The binder covers a mixed surface on its target, a PemK/MazF family toxin of a type II toxin-antitoxin system from Bacillales. One part is basic, lined with arginines and lysines from the target's helices; beside it lies a greasy part, built from aromatic and other nonpolar side chains in strands and loops. The binder is a 64-residue miniprotein. Each effect reported here rests on how a structure prediction model scored the interface; structures and outcomes alike were computed, and none was measured.

Target sequence: MGLEVGDVYWFEVFYPSTNETERRPVLIYEIEGNNVILASFAAISSSEIEDFDGKYDKWKSPIFMWKEAGLSKESFVKSNCLAQVEESAFLDKDFMGSLTRSDFRNAKRKINEFLDSGDDSW

Starting binder sequence: MFKFKISKNMSFSELLYYILKYIKRHRLSKKDAKRLLREVKAQMGGDYDEELFEIVEDFISALQ

Structure prediction before any mutation:
């Protein structure tokens, strides 16, 4: 199974703030490396944006075409909840679908904004 | 045609969300969504990041 940027997978996500692991959809936003191939991903949540300027909500990017991503309802990429693992970690994971070009561009823009902000992940 | 007012306090993210949400909730055709975008561009007078409009155009292109 080939991993591609824009893909959405079910994955067991570790949350450092709560020290819990949850099975969540994740967006593959970058694949890089030459000797070891690394997949960078962002967590996806169905929690709505309540305050666009809020500490956490400002990092949410909507997925409007959620059916194409294999999601059951309108969802959001959490652009501050990023992690990186070896590509091989997805070999036994369930592929859900892919973001549309528009939804991915929006999410990637917000991820890049977060990375440039210097804020802590999670 | 559309009464779609832009608040000067809207961020890029708010504006993008509002535009795309409107298109989807009202089930606008590709033609009507393009017209809405032209009206939004006229209201903004070029004061916003071009990437906003590129993302909206990508969304419109994917409409049925």
């Amino acid at each position: 199974m080939g991993l591609e940027v824009g893909d959405v997978y079910w994955f067991e996500v570790f949350y450092p703030s709560t020290n819990e692991t949850e099975r969540r959809p994740v967006l593959i936003y970058e694949i890089e490396g030459n000797n070891v191939i690394l997949a960078s991903f962002a967590a996806i949540s169905s929690s709505e944006i309540e305050d666009f300027d809020g500490k956490y909500d400002k990092w949410k990017s909507p997925i409007f075409m959620w059916k194409e991503a294999g999601l059951s309802k309108e969802s959001f990429v959490k652009s501050n909840c990023l992690a990186q693992v070896e590509e091989s970690a997805f070999l036994d994971k369930d592929f859900m679908g892919s973001l549309t070009r528009s939804d991915f561009r929006n999410a990637k823009r917000k991820i890049n904004e977060f990375l440039d902000s210097g804020d802590d992940s999670w | 045609m559309f009464k779609f007012k832009i608040s000067k306090n809207m961020s890029f993210s708010e504006l993008l969300y509002y535009i795309l949400k409107y298109i989807k909730r009202h089930r606008l055709s590709k033609k009507d969504a393009k017209r809405l975008l032209r009206e939004v561009k006229a209201q903004m007078g070029g004061d916003y990041d071009e990437e906003l409009f590129e993302i909206v155009e990508d969304f419109i292109s994917a409409l049925q």

In the starting model, two binder helices made the interface. Helix 1 set Y17, L20 and K21 against the target's F64, with Y17 also reaching F52 and P62, while F12 lay on the target's R109. Helix 3 placed acidic residues, E51, E54 and D58, among the target's R101, R105 and R109, and F59 against F64 and M65. This design was the first baseline.

Trial 1 made one change, E51P, in helix 3. The variant was predicted to show weaker binding than the baseline, which was kept. E51 had packed on the target's R109 and formed a salt bridge with it. The model gave no reliable placement for P51, so its contacts cannot be described. Proline carries no charge to offer an arginine, which may account for the loss.

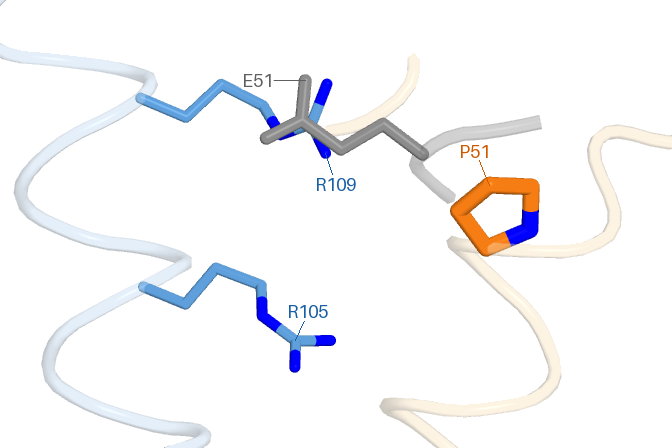
Close-up of E51P, with the old side chain in gray, the new one in orange, and the target's R105 and R109 in blue. Only one of the repeated predictions is pictured each time, with dashes for its possible hydrogen bonds; the text follows the consensus of the predictions, so the two can differ.

Trial 2 combined S13D, in helix 1, with Q64P, at the binder's last residue. With these changes the target was predicted to be bound far better than by the baseline, and both were carried forward. S13 had made a hydrogen bond to the target's K110. D13 instead formed salt bridges with R109 and K110 and packed on K110, though it also lay near E113, a like charge. Position 64 had no steady target contact before or after. The new acid's attraction to two basic residues probably helped, but the pair was not separated.

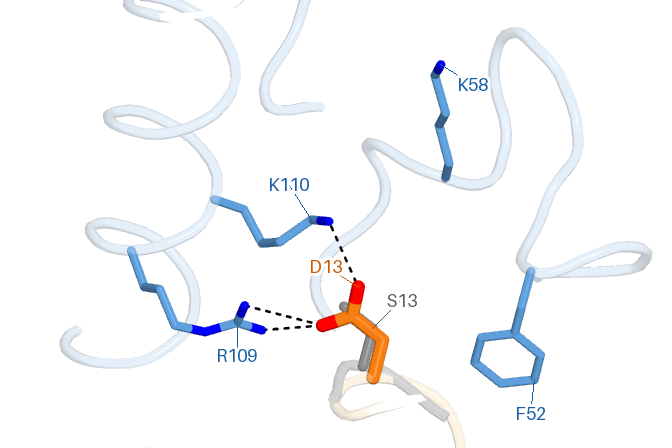
Close-up of S13D beside the target's F52, K58, R109 and K110.

Trial 3 placed two changes in helix 1, E14L and Y18I. Benchmarked against the new baseline, the variant ranked far lower for predicted binding, and the baseline stood. Both original residues had packed on the target's F52. L14 kept that contact; I18 had no steady one. Losing an aromatic side chain beside F52 may have contributed, though the trial cannot divide the blame.

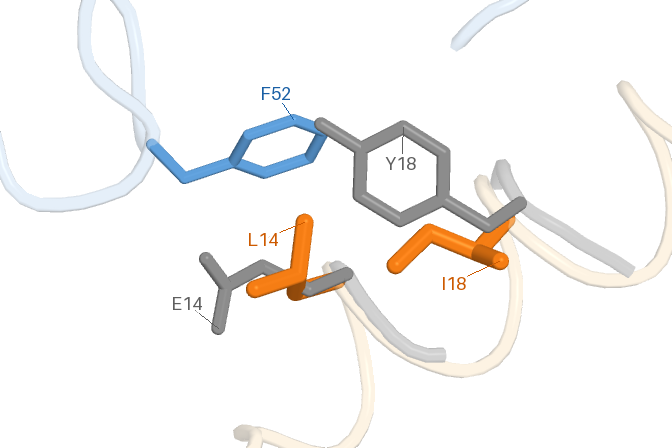
Close-up of E14L and Y18I near the target's F52.

Trial 4 changed neighbors in helix 1, L16N and Y17W. The variant's engagement with the target was predicted to fade severely, so neither change was kept. L16 had packed on the target's N106, and N16 replaced that with a hydrogen bond. Y17 had packed on F52, P62, F64 and F76; W17 held the last three but lost F52. The binder's K21 also stopped packing on F64. A larger aromatic ring evidently did not guarantee wider contact, but the two effects remain entangled.

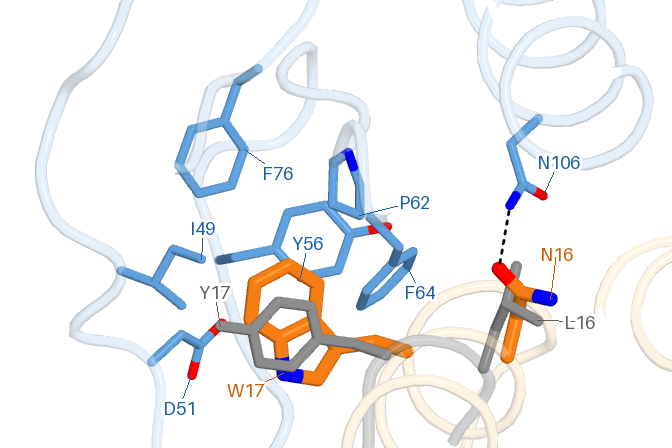
Close-up of L16N and Y17W, with the target's I49, D51, Y56, P62, F64, F76 and N106.

Trial 5 joined F4I, in a loop, to D58E, in helix 3. For this variant the predicted strength of binding persisted at about the baseline's level, and the baseline was left as it was. Position 4 had no steady target contact with either residue. D58 had packed on the target's R101 and S102 and bridged to R101 and R105. E58 kept the packing, added R105 to it, and retained only the R105 salt bridge. Elsewhere, K24 gained packing on F64 while I55 lost its backbone hydrogen bond to S102. Gains and losses may have roughly cancelled.

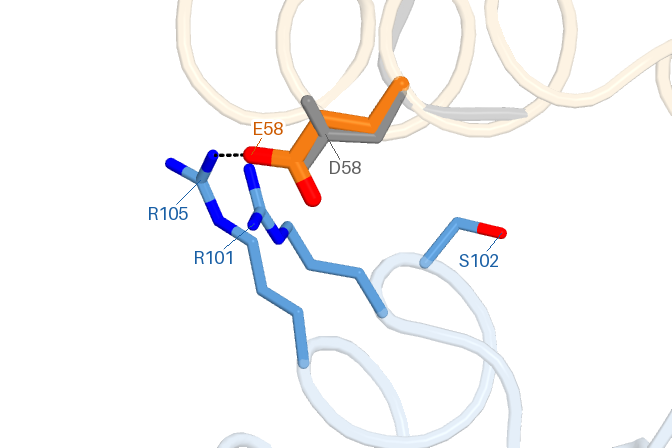
Close-up of D58E among the target's R101, S102 and R105.

Trial 6 made two changes in helix 3, E51S and D58G. The variant was predicted to show far weaker binding than the baseline, which was retained. E51 had packed on the target's R109, and S51 had no steady contact. D58, with its packing and its salt bridges to R101 and R105, gave way to a glycine that only grazed S102. In helix 1, L16 lost N106, while Y17 and K21 lost F64; new packing by K24 on F64 and F59 on D103 did not make up for this. Removing two acids from a basic surface is a likely cause, with neither isolated.

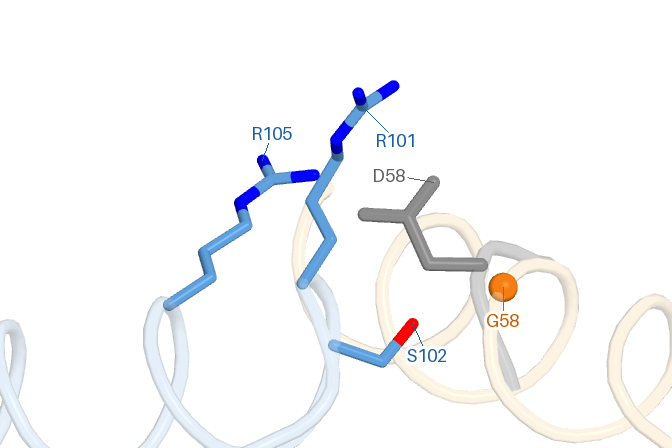
Close-up of D58G and the target's R101, S102 and R105.

Trial 7 paired D13M, in helix 1, with D58Y, in helix 3. With both in place, the target was predicted to be bound far worse than by the baseline, and they were dropped. D13 had bridged to the target's R109 and K110, and D58 to R101 and R105. The model placed neither M13 nor Y58 with confidence, so no replacement contacts can be claimed. Both changes removed negative charge facing basic residues, a plausible reason for the joint loss.

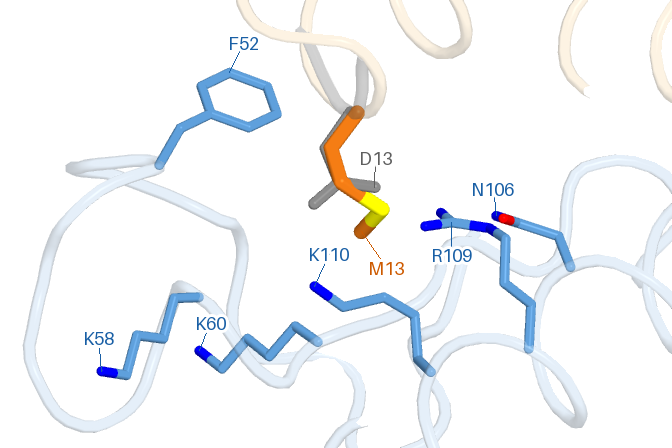
Close-up of D13M, laid onto the earlier design's pose, with the target's F52, K58, K60, N106, R109 and K110.

Trial 8 combined E14D, in helix 1, with F59Q, in helix 3. Benchmarked against the baseline, the variant ranked far lower for predicted binding, and the baseline was unchanged. E14 had packed on the target's F52, and F59 on F64, M65 and S102. Neither new residue had a dependable modelled position. Glutamine is polar and lacks an aromatic ring, so it probably suited the nonpolar F64 and M65 poorly; the share due to E14D is unknown.

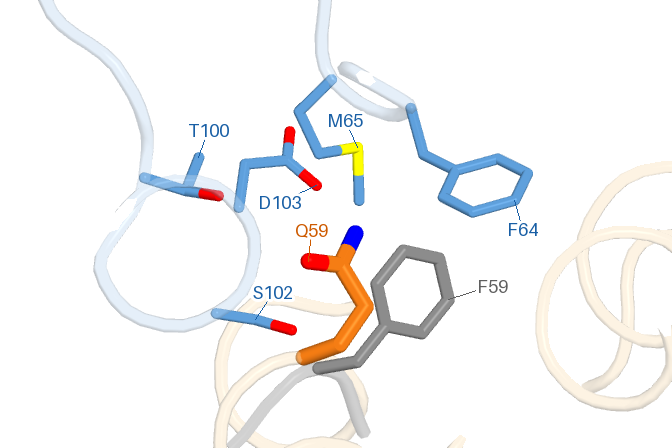
Close-up of F59Q, laid onto the earlier design's pose, near the target's F64, M65, T100, S102 and D103.

Trial 9 made a single change, L63F, in the loop after helix 3. The variant's engagement with the target was predicted to fade, and L63 was kept. Neither leucine nor phenylalanine made a steady target contact here, and no other contact change was seen. The contacts therefore do not explain the result.

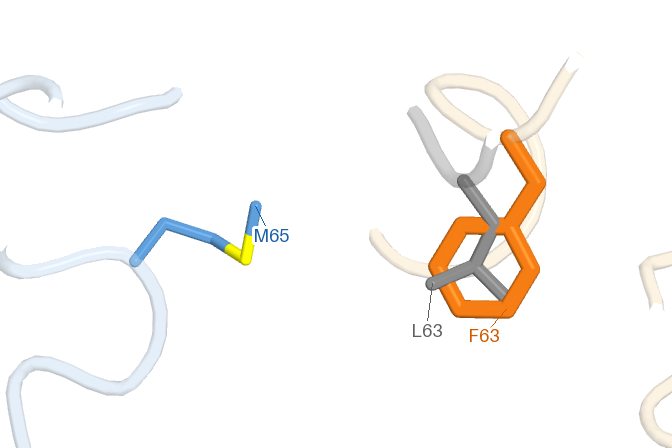
Close-up of L63F, with the target's M65.

Trial 10 returned to positions 14 and 59 with E14K and F59N. For this variant the predicted strength of binding shrank greatly, and the baseline remained. The contacts at stake were again E14 on the target's F52 and F59 on F64, M65 and S102. The model was unsure of both replacements. Asparagine, small and polar, probably could not replace phenylalanine's nonpolar surface, although K14 may also have done harm.

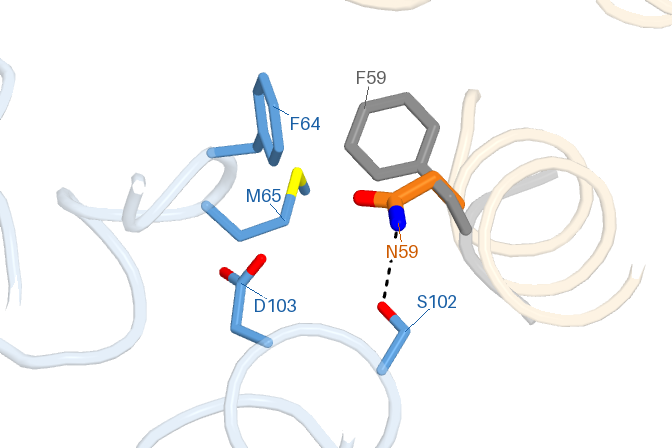
Close-up of F59N and the target's F64, M65, S102 and D103.

Trial 11 joined E14L, in helix 1, to D58R, in helix 3. The variant was predicted to show weaker binding than the baseline, and neither change was carried forward. L14 kept E14's packing on the target's F52 and added K58 and P62. R58, by contrast, lost D58's salt bridges to R101 and R105 and only skimmed M65. The whole pose shifted: M10 packed on F52, S11 formed a hydrogen bond to K110 and D13 packed on P62, while F12 lost R109 and L16 lost N106. Placing a positive charge among the target's arginines was probably unfavorable.

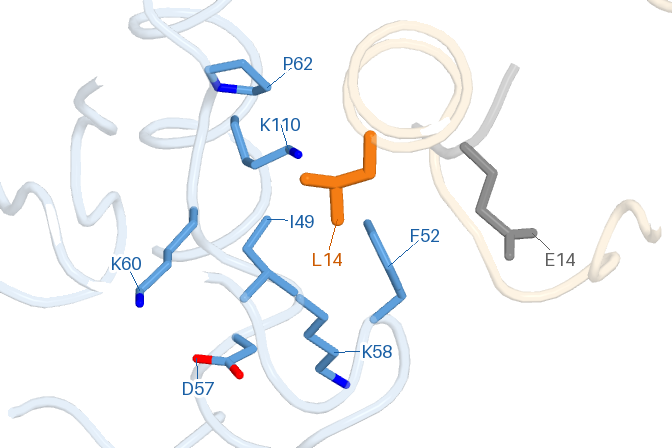
Close-up of E14L, with the target's I49, F52, D57, K58, K60, P62 and K110.

Trial 12 made two changes in helix 3, E54I and D58E. With them, the target was predicted to be bound better than by the baseline, and both were adopted. E54 had formed a salt bridge with the target's R105; I54 packed on that residue instead. E58 packed on R101, S102 and R105 and kept a salt bridge with R105, though D58's bridge to R101 was gone. D13 also gained packing on F52, and K24 on F64. Since D58E had been about neutral alongside F4I, I54 may have supplied much of the gain, but it was not tested alone.

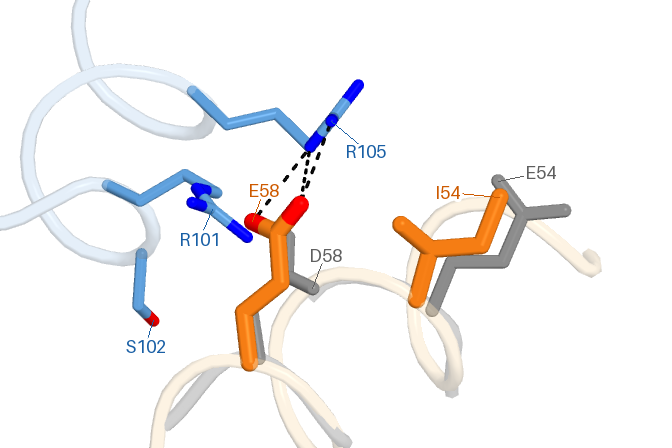
Close-up of E54I and D58E against the target's R101, S102 and R105.

Trial 13 combined L16T, in helix 1, with A62L, near the end of helix 3. Benchmarked against the updated baseline, the variant ranked far lower for predicted binding, and the baseline stood. L16 had packed on the target's N106, while A62 had made only slight contact with M65. Neither new side chain was placed confidently. Threonine's smaller, more polar side chain may have been a poor substitute for leucine, but this pair alone could not show it.

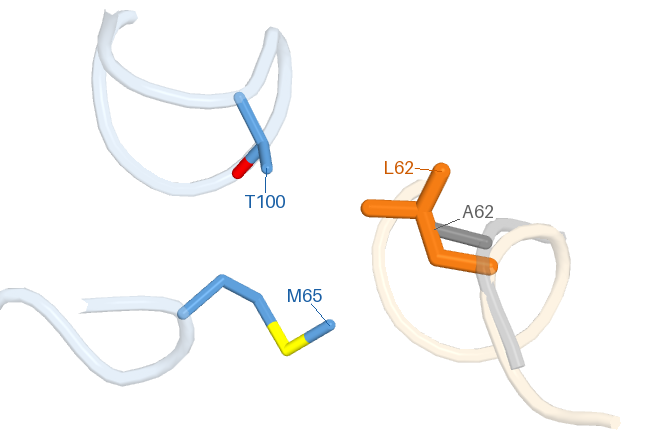
Close-up of A62L beside the target's M65 and T100.

Trial 14 kept A62L but paired it with F12D, in helix 1. The variant's engagement with the target was predicted to fade severely, and both changes were discarded. F12 had packed on the target's R109; D12 made no steady contact. L62 did gain packing on M65 and T100, and Y18 on F52, yet D13 lost F52 and L16 lost N106. The extra contact at position 62 did not rescue the variant, perhaps because the broad aromatic surface at position 12 was gone.

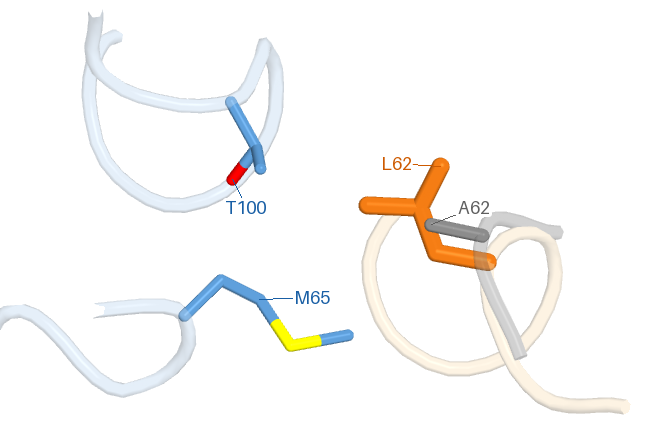
Close-up of A62L packed near the target's M65 and T100.

Trial 15 tested L16T by itself. For this variant the predicted strength of binding shrank greatly, and L16 was retained. Leucine's packing on the target's N106 dwindled to a marginal touch by threonine. Y18 gained packing on F52, while K24 lost its packing on F64. With no second change to share the blame, the result suggests that leucine's larger nonpolar side chain mattered here.

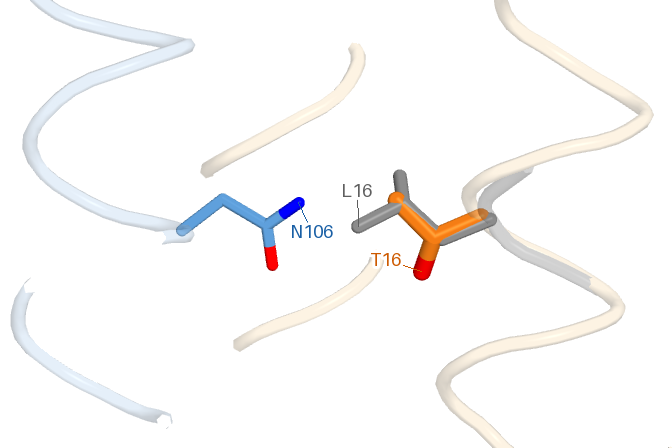
Close-up of L16T and the target's N106.

Trial 16 made one change in helix 3, E58F. The variant was predicted to show far weaker binding than the baseline, so E58 stayed. E58 had packed on the target's R101, S102 and R105 and formed a salt bridge with R105. The model found no trustworthy position for F58. Phenylalanine cannot supply the lost negative charge, a likely reason for the drop.

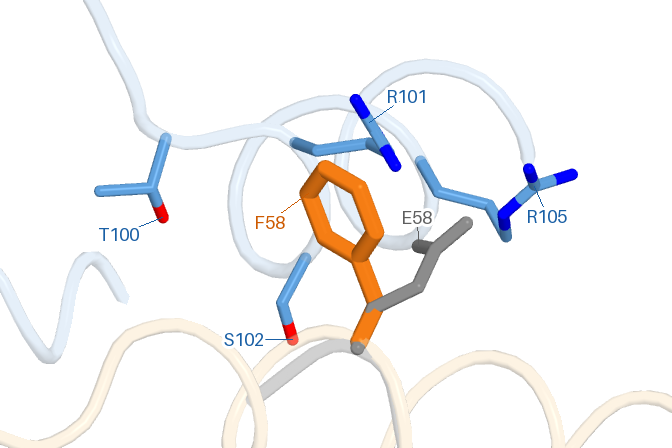
Close-up of E58F, laid onto the earlier design's pose, with the target's T100, R101, S102 and R105.

Trial 17 changed K24 in helix 1 to glutamine, K24Q. With this change, the target was predicted to be bound better than by the baseline, and Q24 was carried forward. Both side chains packed on the target's F64 and formed a hydrogen bond to its backbone. The only other recorded difference was that D13 no longer lay close to the like-charged E113. The contacts hardly account for the gain, though they suggest that a positive charge was unnecessary at position 24.

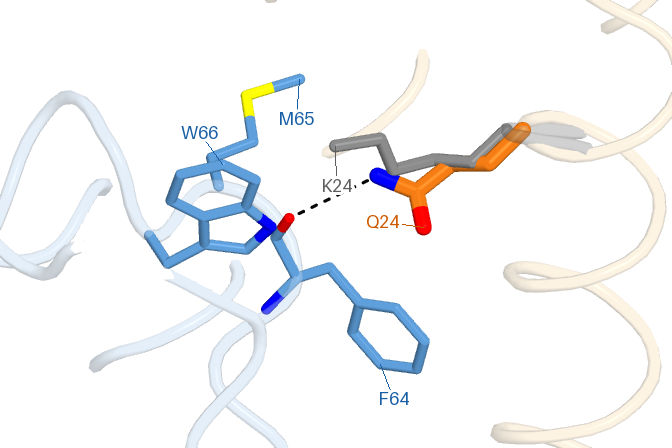
Close-up of K24Q, with the target's F64, M65 and W66.

Trial 18 changed I6V in a loop. Benchmarked against the baseline, the variant ranked about equally for predicted binding, and I6 was kept. Neither residue had a steady target contact. D13 lost its packing on F52 and again came near E113, but these shifts brought no clear change in the prediction. Valine differs from isoleucine only slightly in size, consistent with a mild effect.

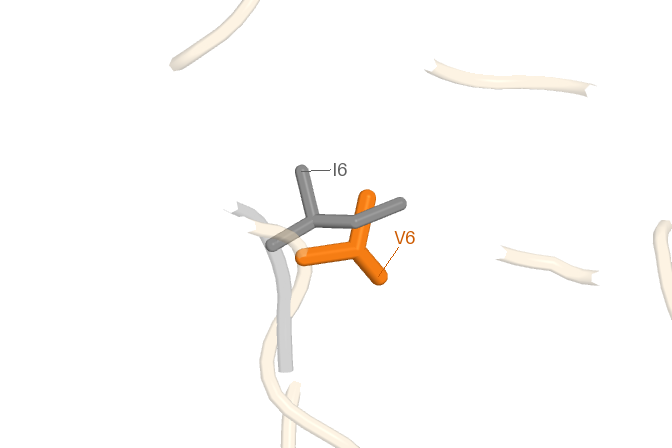
Close-up of I6V, with no target residue near enough to be drawn.

The best design overall was the one reached in trial 17, carrying S13D, Q64P, E54I, D58E and K24Q. It was predicted to bind far better than the starting design, through an interface modelled with confidence.

Final binder sequence: MFKFKISKNMSFDELLYYILKYIQRHRLSKKDAKRLLREVKAQMGGDYDEELFIIVEEFISALP

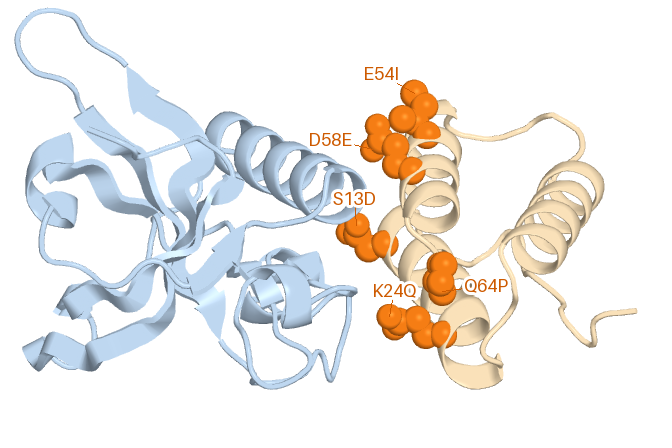
The whole final complex, with the target in pale blue, the binder in pale orange, and side chains that differ from the start as orange spheres.

Taken together, the predictions favored a binder that answers both parts of this surface. Toward the target's basic helices, they favored acids at positions 13 and 58: D13 facing R109 and K110, and E58 facing R101 and R105. At 58, aspartate and glutamate were both workable, whereas phenylalanine alone was strongly unfavorable and glycine, tyrosine and arginine appeared only in losing pairs. E51 was also better left in place than changed to proline. Not every acid was needed, however, since I54 packing on R105 belonged to an improved pair.

Toward the nonpolar part, the predictions favored keeping Y17 and F59 against F64 and its neighbors, although their replacements were never tested alone. L16 has the clearest support, because threonine there was costly by itself. F12 on R109 also seems worth keeping, with the doubt that its aspartate variant carried a second change. At position 24, a neutral polar side chain that can reach F64's backbone was preferred to lysine.

The predictions advised against removing acids that face the arginines, putting a positive charge at 58, or trading F59 for a small polar residue. Position 14 remains unresolved, as every change there came with another. Extra packing was no guarantee either: A62L gained contacts in a variant that still fared far worse, and L63F was unfavorable for reasons the contacts do not reveal.